# Nanobody variants against the ribonuclease P protein component from Chloroflexota

Target, ribonuclease P protein component from Chloroflexota: MQRERRLRKSSDFAAARRHGRSWADPLLVLIARRNGADASRFGFAVGRRVGNAVVRNQIKRRLRALTRPVDIADGWDLLFIARQGAANSSFSELARAVSRLLKRSRVASL

Starting nanobody, each chain being numbered sequentially from its first residue: EVQLVESGGGLVQPGGSLRLSCAASGRISGFYVNGWYRQAPGKGRELVAGIYVLLDLTGYADSVKGRFTISRDNAKNTLYLQMNSLRPEDTAVYYCAFKEVYSGTPRRRRKIYWGQGTLVTVSS

Structure prediction before any mutation:
Amino acid sequence: MQRERRLRKSSDFAAARRHGRSWADPLLVLIARRNGADASRFGFAVGRRVGNAVVRNQIKRRLRALTRPVDIADGWDLLFIARQGAANSSFSELARAVSRLLKRSRVASL
Amino acid sequence: EVQLVESGGGLVQPGGSLRLSCAASGRISGFYVNGWYRQAPGKGRELVAGIYVLLDLTGYADSVKGRFTISRDNAKNTLYLQMNSLRPEDTAVYYCAFKEVYSGTPRRRRKIYWGQGTLVTVSS
């Protein structure tokens, strides 16, 4: 069962990039920003430099699957931005990138 | 409804080892953060170790780092806690927990399933 807790508006993506705190990995960038609500939201930006629509949609699906179980504090917007290296990454390589970013940012509860 | 059964507790001398198991059964749907908690007499329940399986991302309480290892066998739906170099202060009832999480779900709406607990006594 999936809740509709996703960043969708271009203005929200822009706000996160402008005002959020960020962490970089060779495959991804994570940006975190307070959103003022009681729910948290996940956003995924996969630009055209990464690949065609099929490649970009695959990367988005993988990121959604990897982040769906992540327990974060209420009221955060998290934006994962794919870098060009993500296009040729395996699922396990992408999982390790997400894991490194979550560990460094401390946004996930354990 | 998820049902959790812990096993592997017992009496052990300081420096000894135990392996706890948590078998999960029933309606296992959704997405879960898995963890081990413990409660010493007169104390609150505290997190010992947690795991995000797909990410191979684990976390430990400072008091157990380097001594305890959490792991999961997905085929058996079983969560493990390997406890080495046990100390008297590790004496507690140990509980496994499966916490149901959906991306961004407010914490007040998250369900936690608990086992009945298994007693670990570390005593010379």

Every structure and every binding outcome described here was computed from predicted interfaces; none has been measured.

1. The first variant carried I51V and L55W in CDR2 and K99R in CDR3. If these are introduced into the binder, binding to the target is predicted to weaken greatly, so the starting design was kept. L55 had packed on the target's L66, A95 and V98, K99 had formed a salt bridge with D71, and I51 had only grazed L110. With the mutations, no reliable pose was predicted. Tryptophan is much bulkier than leucine and may not fit that nonpolar site, though the three changes were not separated.

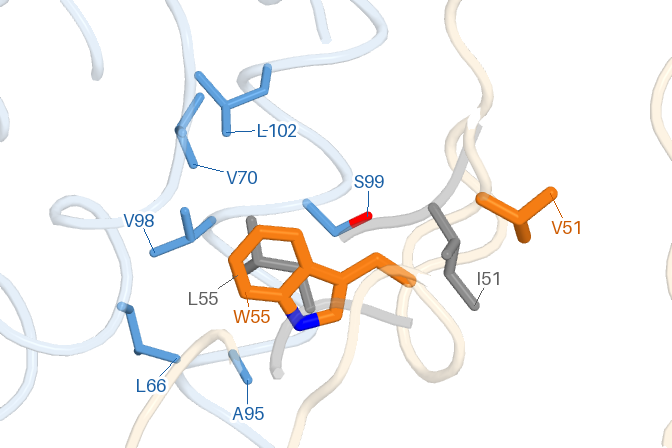
Close-up of L55W and I51V near target residues L66, A95, V98 and L102, with the old side chains in gray, the new ones in orange and the target's residues in blue. Only one of the repeated predictions is pictured each time, with dashes for its possible hydrogen bonds; the description keeps to bonds found in a majority of the models.

2. The next variant combined V101T and S103F, both in CDR3. Entry — V101T with S103F, binder against the target: a predicted improvement on the starting design, and both mutations were carried forward. T101 kept its predecessor's packing on P69 and D71. S103 had touched F42 and hydrogen-bonded to R68; F103 kept the backbone-to-backbone bond with R68 and packed on R5, F42, R64, T67 and R68. The larger nonpolar side chain probably helped by covering more of the target, even though P106 lost its packing on D38 and A39.

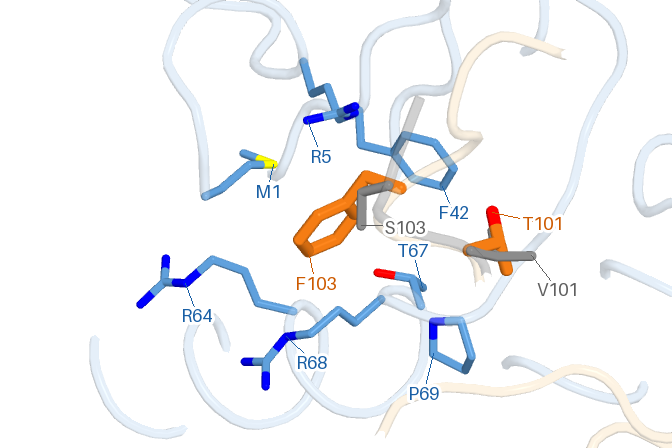
Close-up of S103F and V101T near target residues R5, F42, R64, R68 and P69.

3. Y32G in CDR1 was joined by P106G and R110K in CDR3. After these mutations, the binder is predicted to hold on to the target more tightly than the best design so far, and all three were carried forward. Y32 and P106 had made only slight contacts. K110 kept the salt bridge with D71 but lost R110's hydrogen bond to the backbone of I72. The whole pose shifted, moving F31 from R68 onto A65, L66 and F91. Glycine's small size and flexibility may have allowed the shift, but the three effects cannot be told apart.

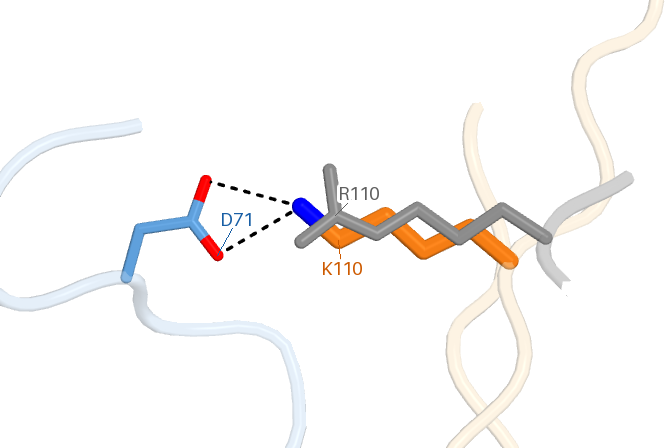
Close-up of R110K near target residue D71, with the old binder laid onto the new pose.

4. This variant brought together G30S in CDR1 with E100A and T105G in CDR3. Relative to the best design so far, the set is predicted to have weakened the association with the target, and it was dropped. None of the three positions touched the target before or after. Elsewhere, F31 lost L66 and F91 and V33 lost L110, while Y52 gained hydrogen bonds to the backbone of D71 and S109. These contacts do not show which mutation did the harm, or why.

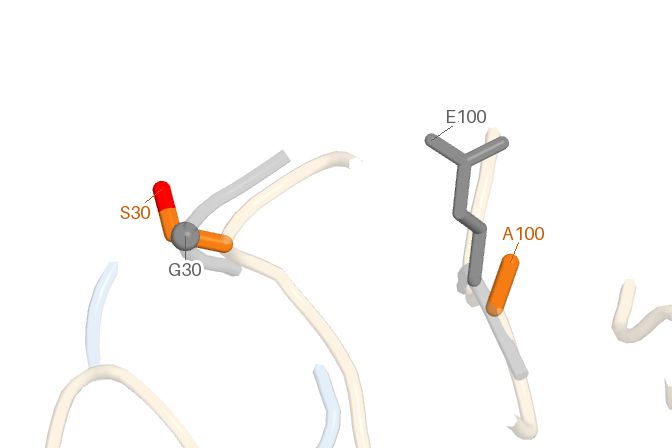
Close-up of G30S and E100A, with no target residue close enough to be drawn.

5. Three CDR2 mutations came next: I51L, L54V and L57F. If they are introduced into the binder, binding to the target is predicted to stay about the same, so they were not adopted. L51 still only grazed L110, and V54 lightly touched L66, F91 and A95. F57 kept L57's packing on L102 and K103 and added A108 and L110, while F31 lost L66. All three replacements are nonpolar like the originals, which probably explains why they were tolerated.

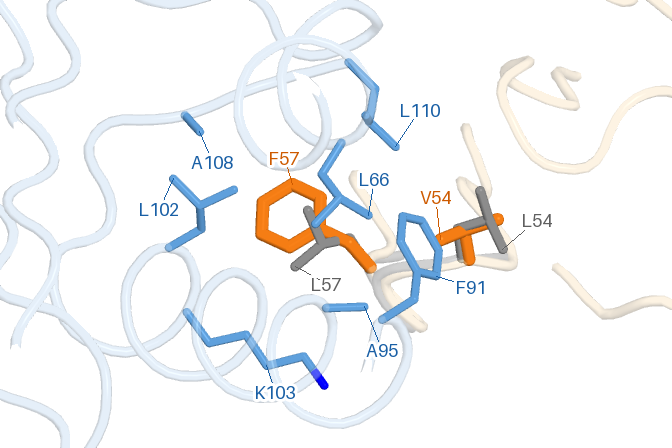
Close-up of L57F and L54V near target residues L66, A95, L102, K103 and L110.

6. F31W in CDR1 was paired with K99S in CDR3. Entry — F31W with K99S, binder against the target: a predicted regression from the best design so far, which stayed in place. W31 packed on the same A65, L66 and F91 as F31. K99 had lightly touched D71 and L110, but S99 reached neither, and R108 lost its hydrogen bond to the backbone of V70. Removing a positive charge near acidic D71 may have contributed, though F31W cannot be cleared.

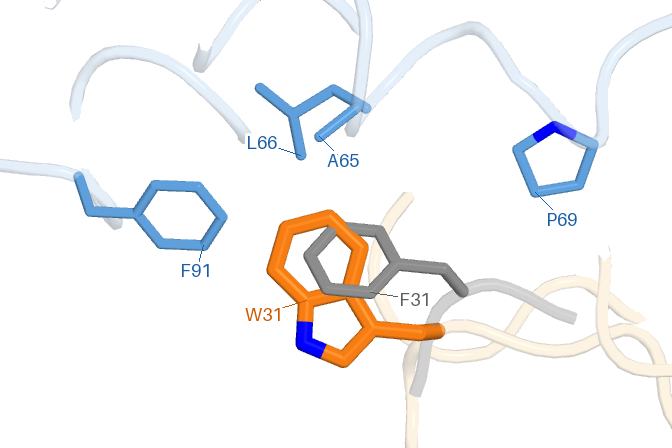
Close-up of F31W near target residues A65, L66, P69 and F91.

7. Here F31L in CDR1 accompanied F103L and R109Y in CDR3. After these mutations, the binder is predicted to hold on to the target far more loosely than the best design so far, and none was kept. L31 retained only A65 of the three residues under F31. L103 moved from E4 to R61 and A65, and Y109 lost R109's contact with M1. R108 also lost its salt bridge with D71, a plausible part of the cost, but the mutations were not isolated.

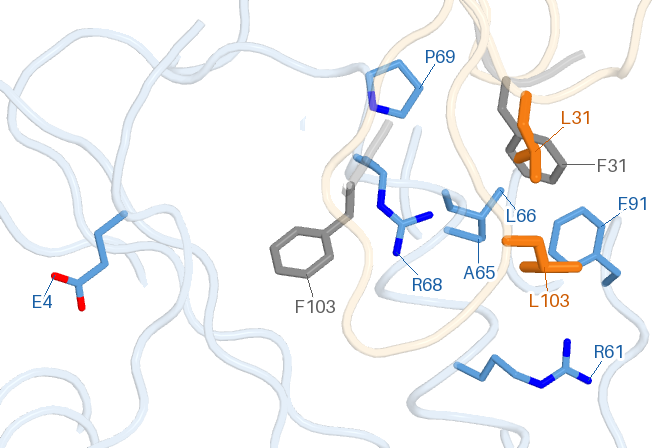
Close-up of F31L and F103L near target residues E4, R61, A65, L66 and F91.

8. F31N in CDR1 and L55I in CDR2 were made together. Relative to the best design so far, they are predicted not to have altered the association with the target, and they were not carried forward. N31 barely reached A65, R68 and P69. I55 kept the packing on L66, A95 and V98, added S99, and preserved the backbone's hydrogen bond to S99. Isoleucine matches leucine in size and polarity, which fits its easy acceptance. New hydrogen bonds from Y52 to the backbone of D71 and S109 may have offset losses elsewhere.

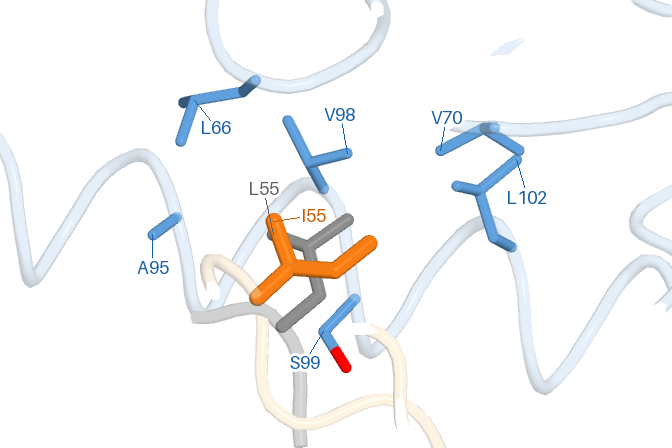
Close-up of L55I near target residues L66, A95, V98, S99 and L102.

9. This variant held G30S in CDR1 and D56S in CDR2. If both are introduced into the binder, binding to the target is predicted to stay about the same, and the best design so far was retained. Residue 30 touched nothing on the target in either form. D56 had made a salt bridge with K103 as well as a backbone hydrogen bond to it; S56 kept only the latter. The charge pair therefore seems to add little here.

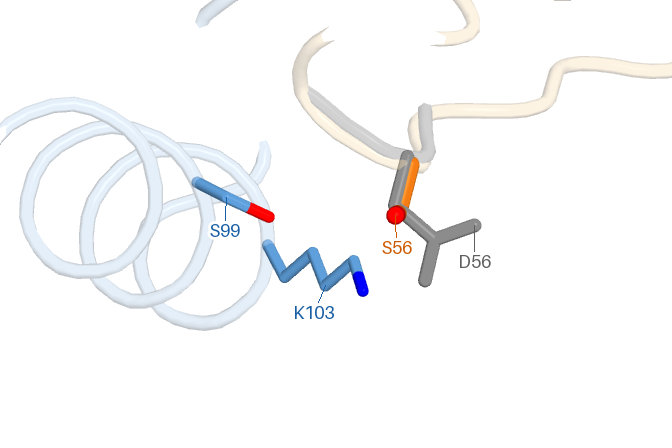
Close-up of D56S near target residues S99 and K103.

10. L55I and T58E in CDR2 were combined with R107G in CDR3. Entry — L55I, T58E and R107G, binder against the target: no predicted change from the best design so far, which was left as it was. I55 again preserved the contacts of L55. E58 gained a salt bridge with K103. G107 gave up packing on M1 and R3, but also removed a positive charge from beside R3. That relief and the new charge pair may have balanced the lost packing.

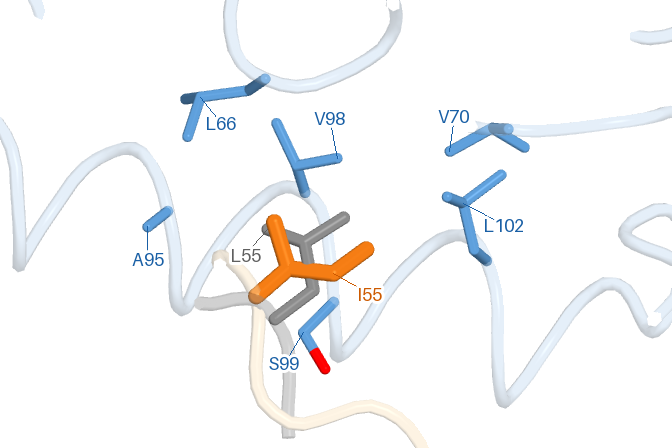
Close-up of L55I near target residues L66, A95, V98, S99 and L102.

11. V53I in CDR2 was tried with E100A in CDR3. After the two mutations, the binder is predicted to hold on to the target more loosely than the best design so far, so neither was kept. Both positions lay clear of the target before and after. F31 nevertheless left A65, L66 and F91 for P69, while Y52 gained hydrogen bonds to the backbone of D71 and S109. The contacts do not explain how such distant changes produced this result.

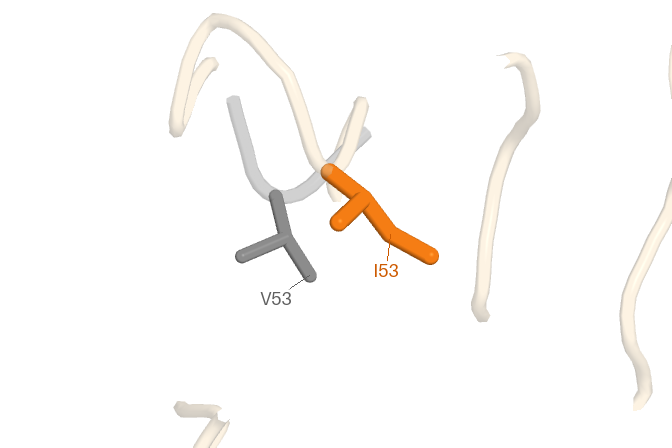
Close-up of V53I, with no target residue close enough to be drawn.

12. V33P in CDR1, L54I in CDR2 and R108Y in CDR3 formed the next set. Relative to the best design so far, they are predicted to have greatly weakened the association with the target, and they were rejected. P33 packed on D71 instead of L110, while I54 gained L66 and F91. R108 had bridged to D71 and hydrogen-bonded to the backbone of R68 and V70; Y108 packed on R5 instead. Tyrosine cannot replace arginine's positive charge, a likely but unisolated contributor.

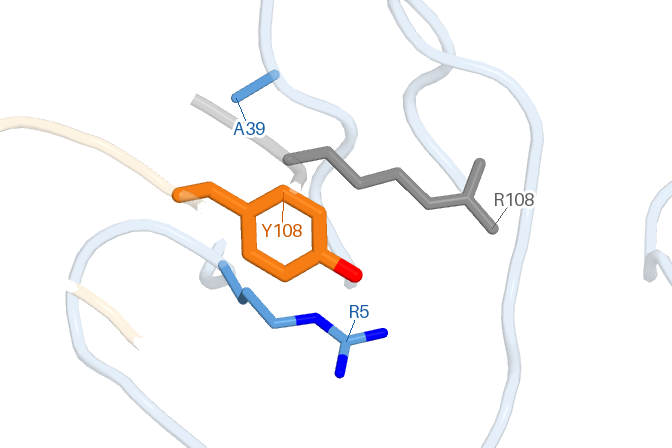
Close-up of R108Y near target residues R5 and A39, with the old binder laid onto the new pose.

13. F31W in CDR1, G59L beside CDR2's T58 and K99R in CDR3 were introduced together. If all three are present in the binder, binding to the target is predicted to weaken, and the best design so far stood. W31 kept A65 and F91 but lost L66. L59 packed on S109 and L110, and R99 gained a salt bridge with D71 and a hydrogen bond to the backbone of P69. Several contacts were thus gained, and the contact pattern does not account for the loss.

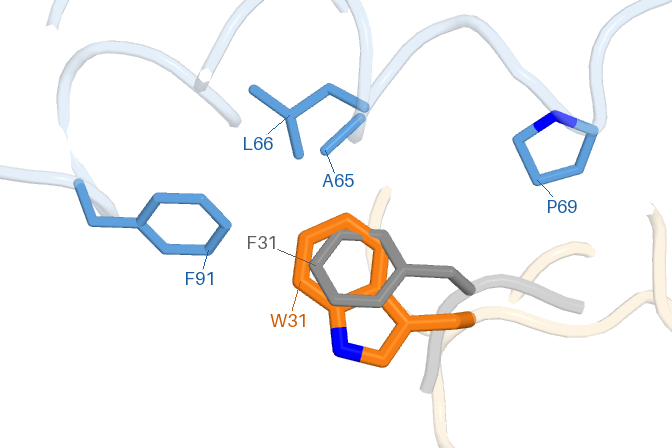
Close-up of F31W near target residues A65, L66, P69 and F91.

14. Two CDR2 mutations, Y52R and L55I, were paired. Entry — Y52R with L55I, binder against the target: a large predicted regression from the best design so far, and neither was adopted. Y52 had packed on L66, P69, V70 and L110. R52 kept only V70 from that group, though it gained a salt bridge with D71 and a hydrogen bond to the backbone of P69. Since L55I was harmless in two other combinations, Y52R is the likelier culprit, perhaps because charge replaced an aromatic surface.

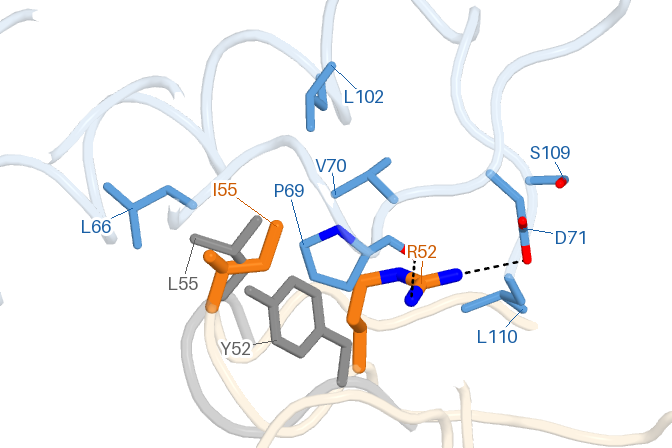
Close-up of L55I and Y52R near target residues L66, P69, V70, D71 and L110.

15. G50S in CDR2 was combined with T101I in CDR3. After these mutations, the binder is predicted to hold on to the target more loosely than the best design so far, and both were left out. S50 packed on L110, which G50 had only brushed, and I101 stayed against R68 as T101 had. Meanwhile V33 lost L110, and R108 lost both its salt bridge with D71 and its hydrogen bond to the backbone of V70. Losing that charge pair may explain part of the result.

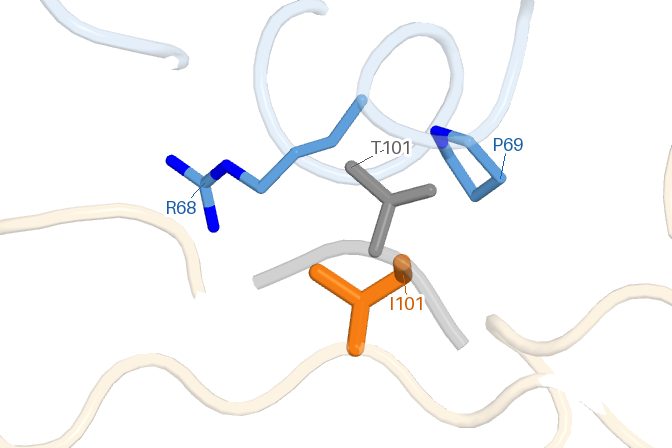
Close-up of T101I near target residues R68 and P69.

16. L54H and L57I in CDR2 were joined by F103W in CDR3. Relative to the best design so far, the trio is predicted to have greatly weakened the association with the target, and it was discarded. H54 hydrogen-bonded to the backbone of L66 and packed on L66 and P69, while Y52 lost its own contacts with L66. I57 kept L102 and K103 and added S99; W103 shifted from E4 to R68. Polar histidine may suit this nonpolar neighborhood poorly, but the bulkier tryptophan is also suspect.

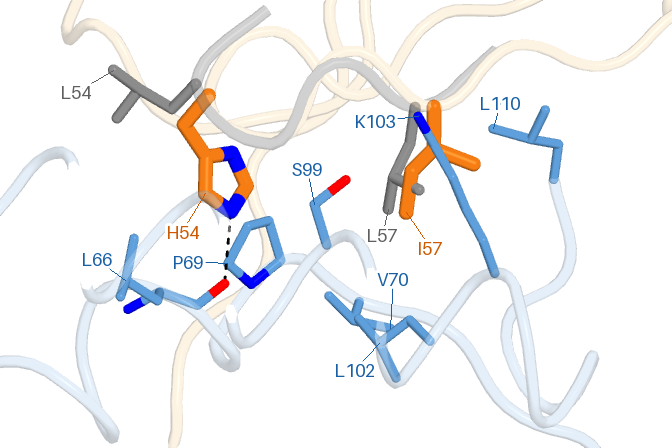
Close-up of L57I and L54H near target residues L66, P69, S99, L102 and K103.

17. V33G in CDR1, Y52R in CDR2 and R108M in CDR3 were made together. If they are introduced into the binder, binding to the target is predicted to weaken greatly, so the best design so far was kept. V33 had packed on L110, Y52 on L66, P69, V70 and L110, and R108 had paired with D71. The model could not place the mutant reliably, so its new contacts are unknown. Methionine lacks the charge needed to pair with D71, one possible reason among several.

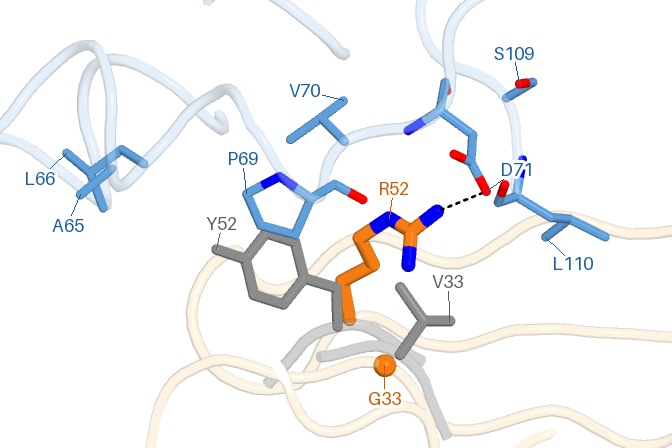
Close-up of Y52R and V33G near target residues L66, P69, V70, D71 and L110.

18. Three CDR3 mutations were combined: K99Y, F103Y and R107D. Entry — K99Y, F103Y and R107D, binder against the target: a predicted regression from the best design so far, and none was carried forward. Y99 lost K99's slight contact with D71. Y103 moved from E4 to R5, R6, F42 and R68, and D107 barely touched M1, forming no salt bridge with nearby R3. R108 also lost its hydrogen bond to the backbone of V70. Loss of positive charge near D71 may have mattered, but the cause remains shared.

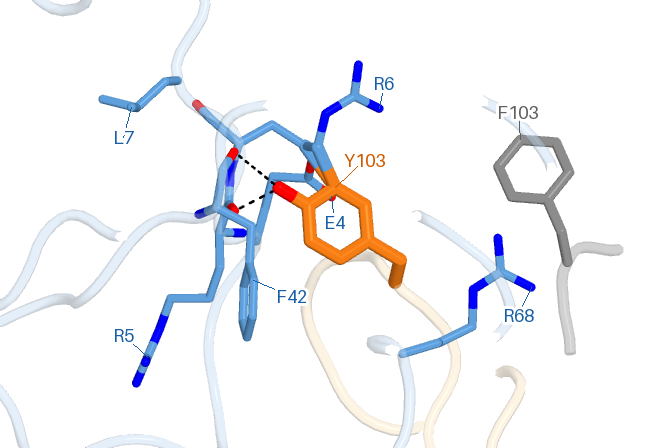
Close-up of F103Y near target residues E4, R5, R6, F42 and R68, with the old binder laid onto the new pose.

The overall best was the variant carrying Y32G, V101T, S103F, P106G and R110K, predicted to bind far better than the starting nanobody: EVQLVESGGGLVQPGGSLRLSCAASGRISGFGVNGWYRQAPGKGRELVAGIYVLLDLTGYADSVKGRFTISRDNAKNTLYLQMNSLRPEDTAVYYCAFKETYFGTGRRRKKIYWGQGTLVTVSS

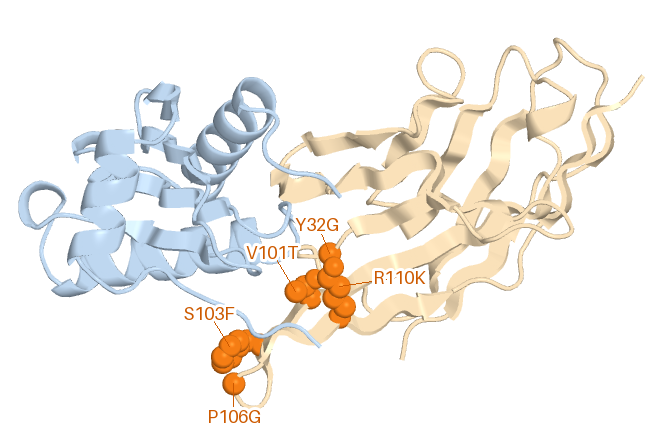
The whole final complex, with the target in pale blue, the binder in pale orange and the side chains that differ from the start as orange spheres.

What this target wants from a binder, as far as the predictions show, is a nonpolar CDR2 surface flanked by positive charge from CDR3. They favor a medium-sized nonpolar residue at binder position 55, against the target's L66, A95 and V98: leucine and isoleucine both served, while tryptophan appeared only in a failed set. Position 57 also suits nonpolar side chains, with phenylalanine tolerated. Tyrosine at 52 looks valuable, since both variants with arginine there fared much worse.

In CDR3, the predictions favor keeping arginine at 108 and lysine at 110, both facing D71. Every replacement tried at 108 came with a large loss, though always in company. Lysine at 99 is also the safer choice, and phenylalanine at 103 accompanied a gain while leucine, tryptophan and tyrosine accompanied losses. Position 31 is less clear: phenylalanine packs well, yet asparagine was tolerated. Position 56 does not seem to need its charge. E100 is best left alone, although it makes no contact that explains why. Above all, avoid putting charge in place of Y52 or removing it from R108.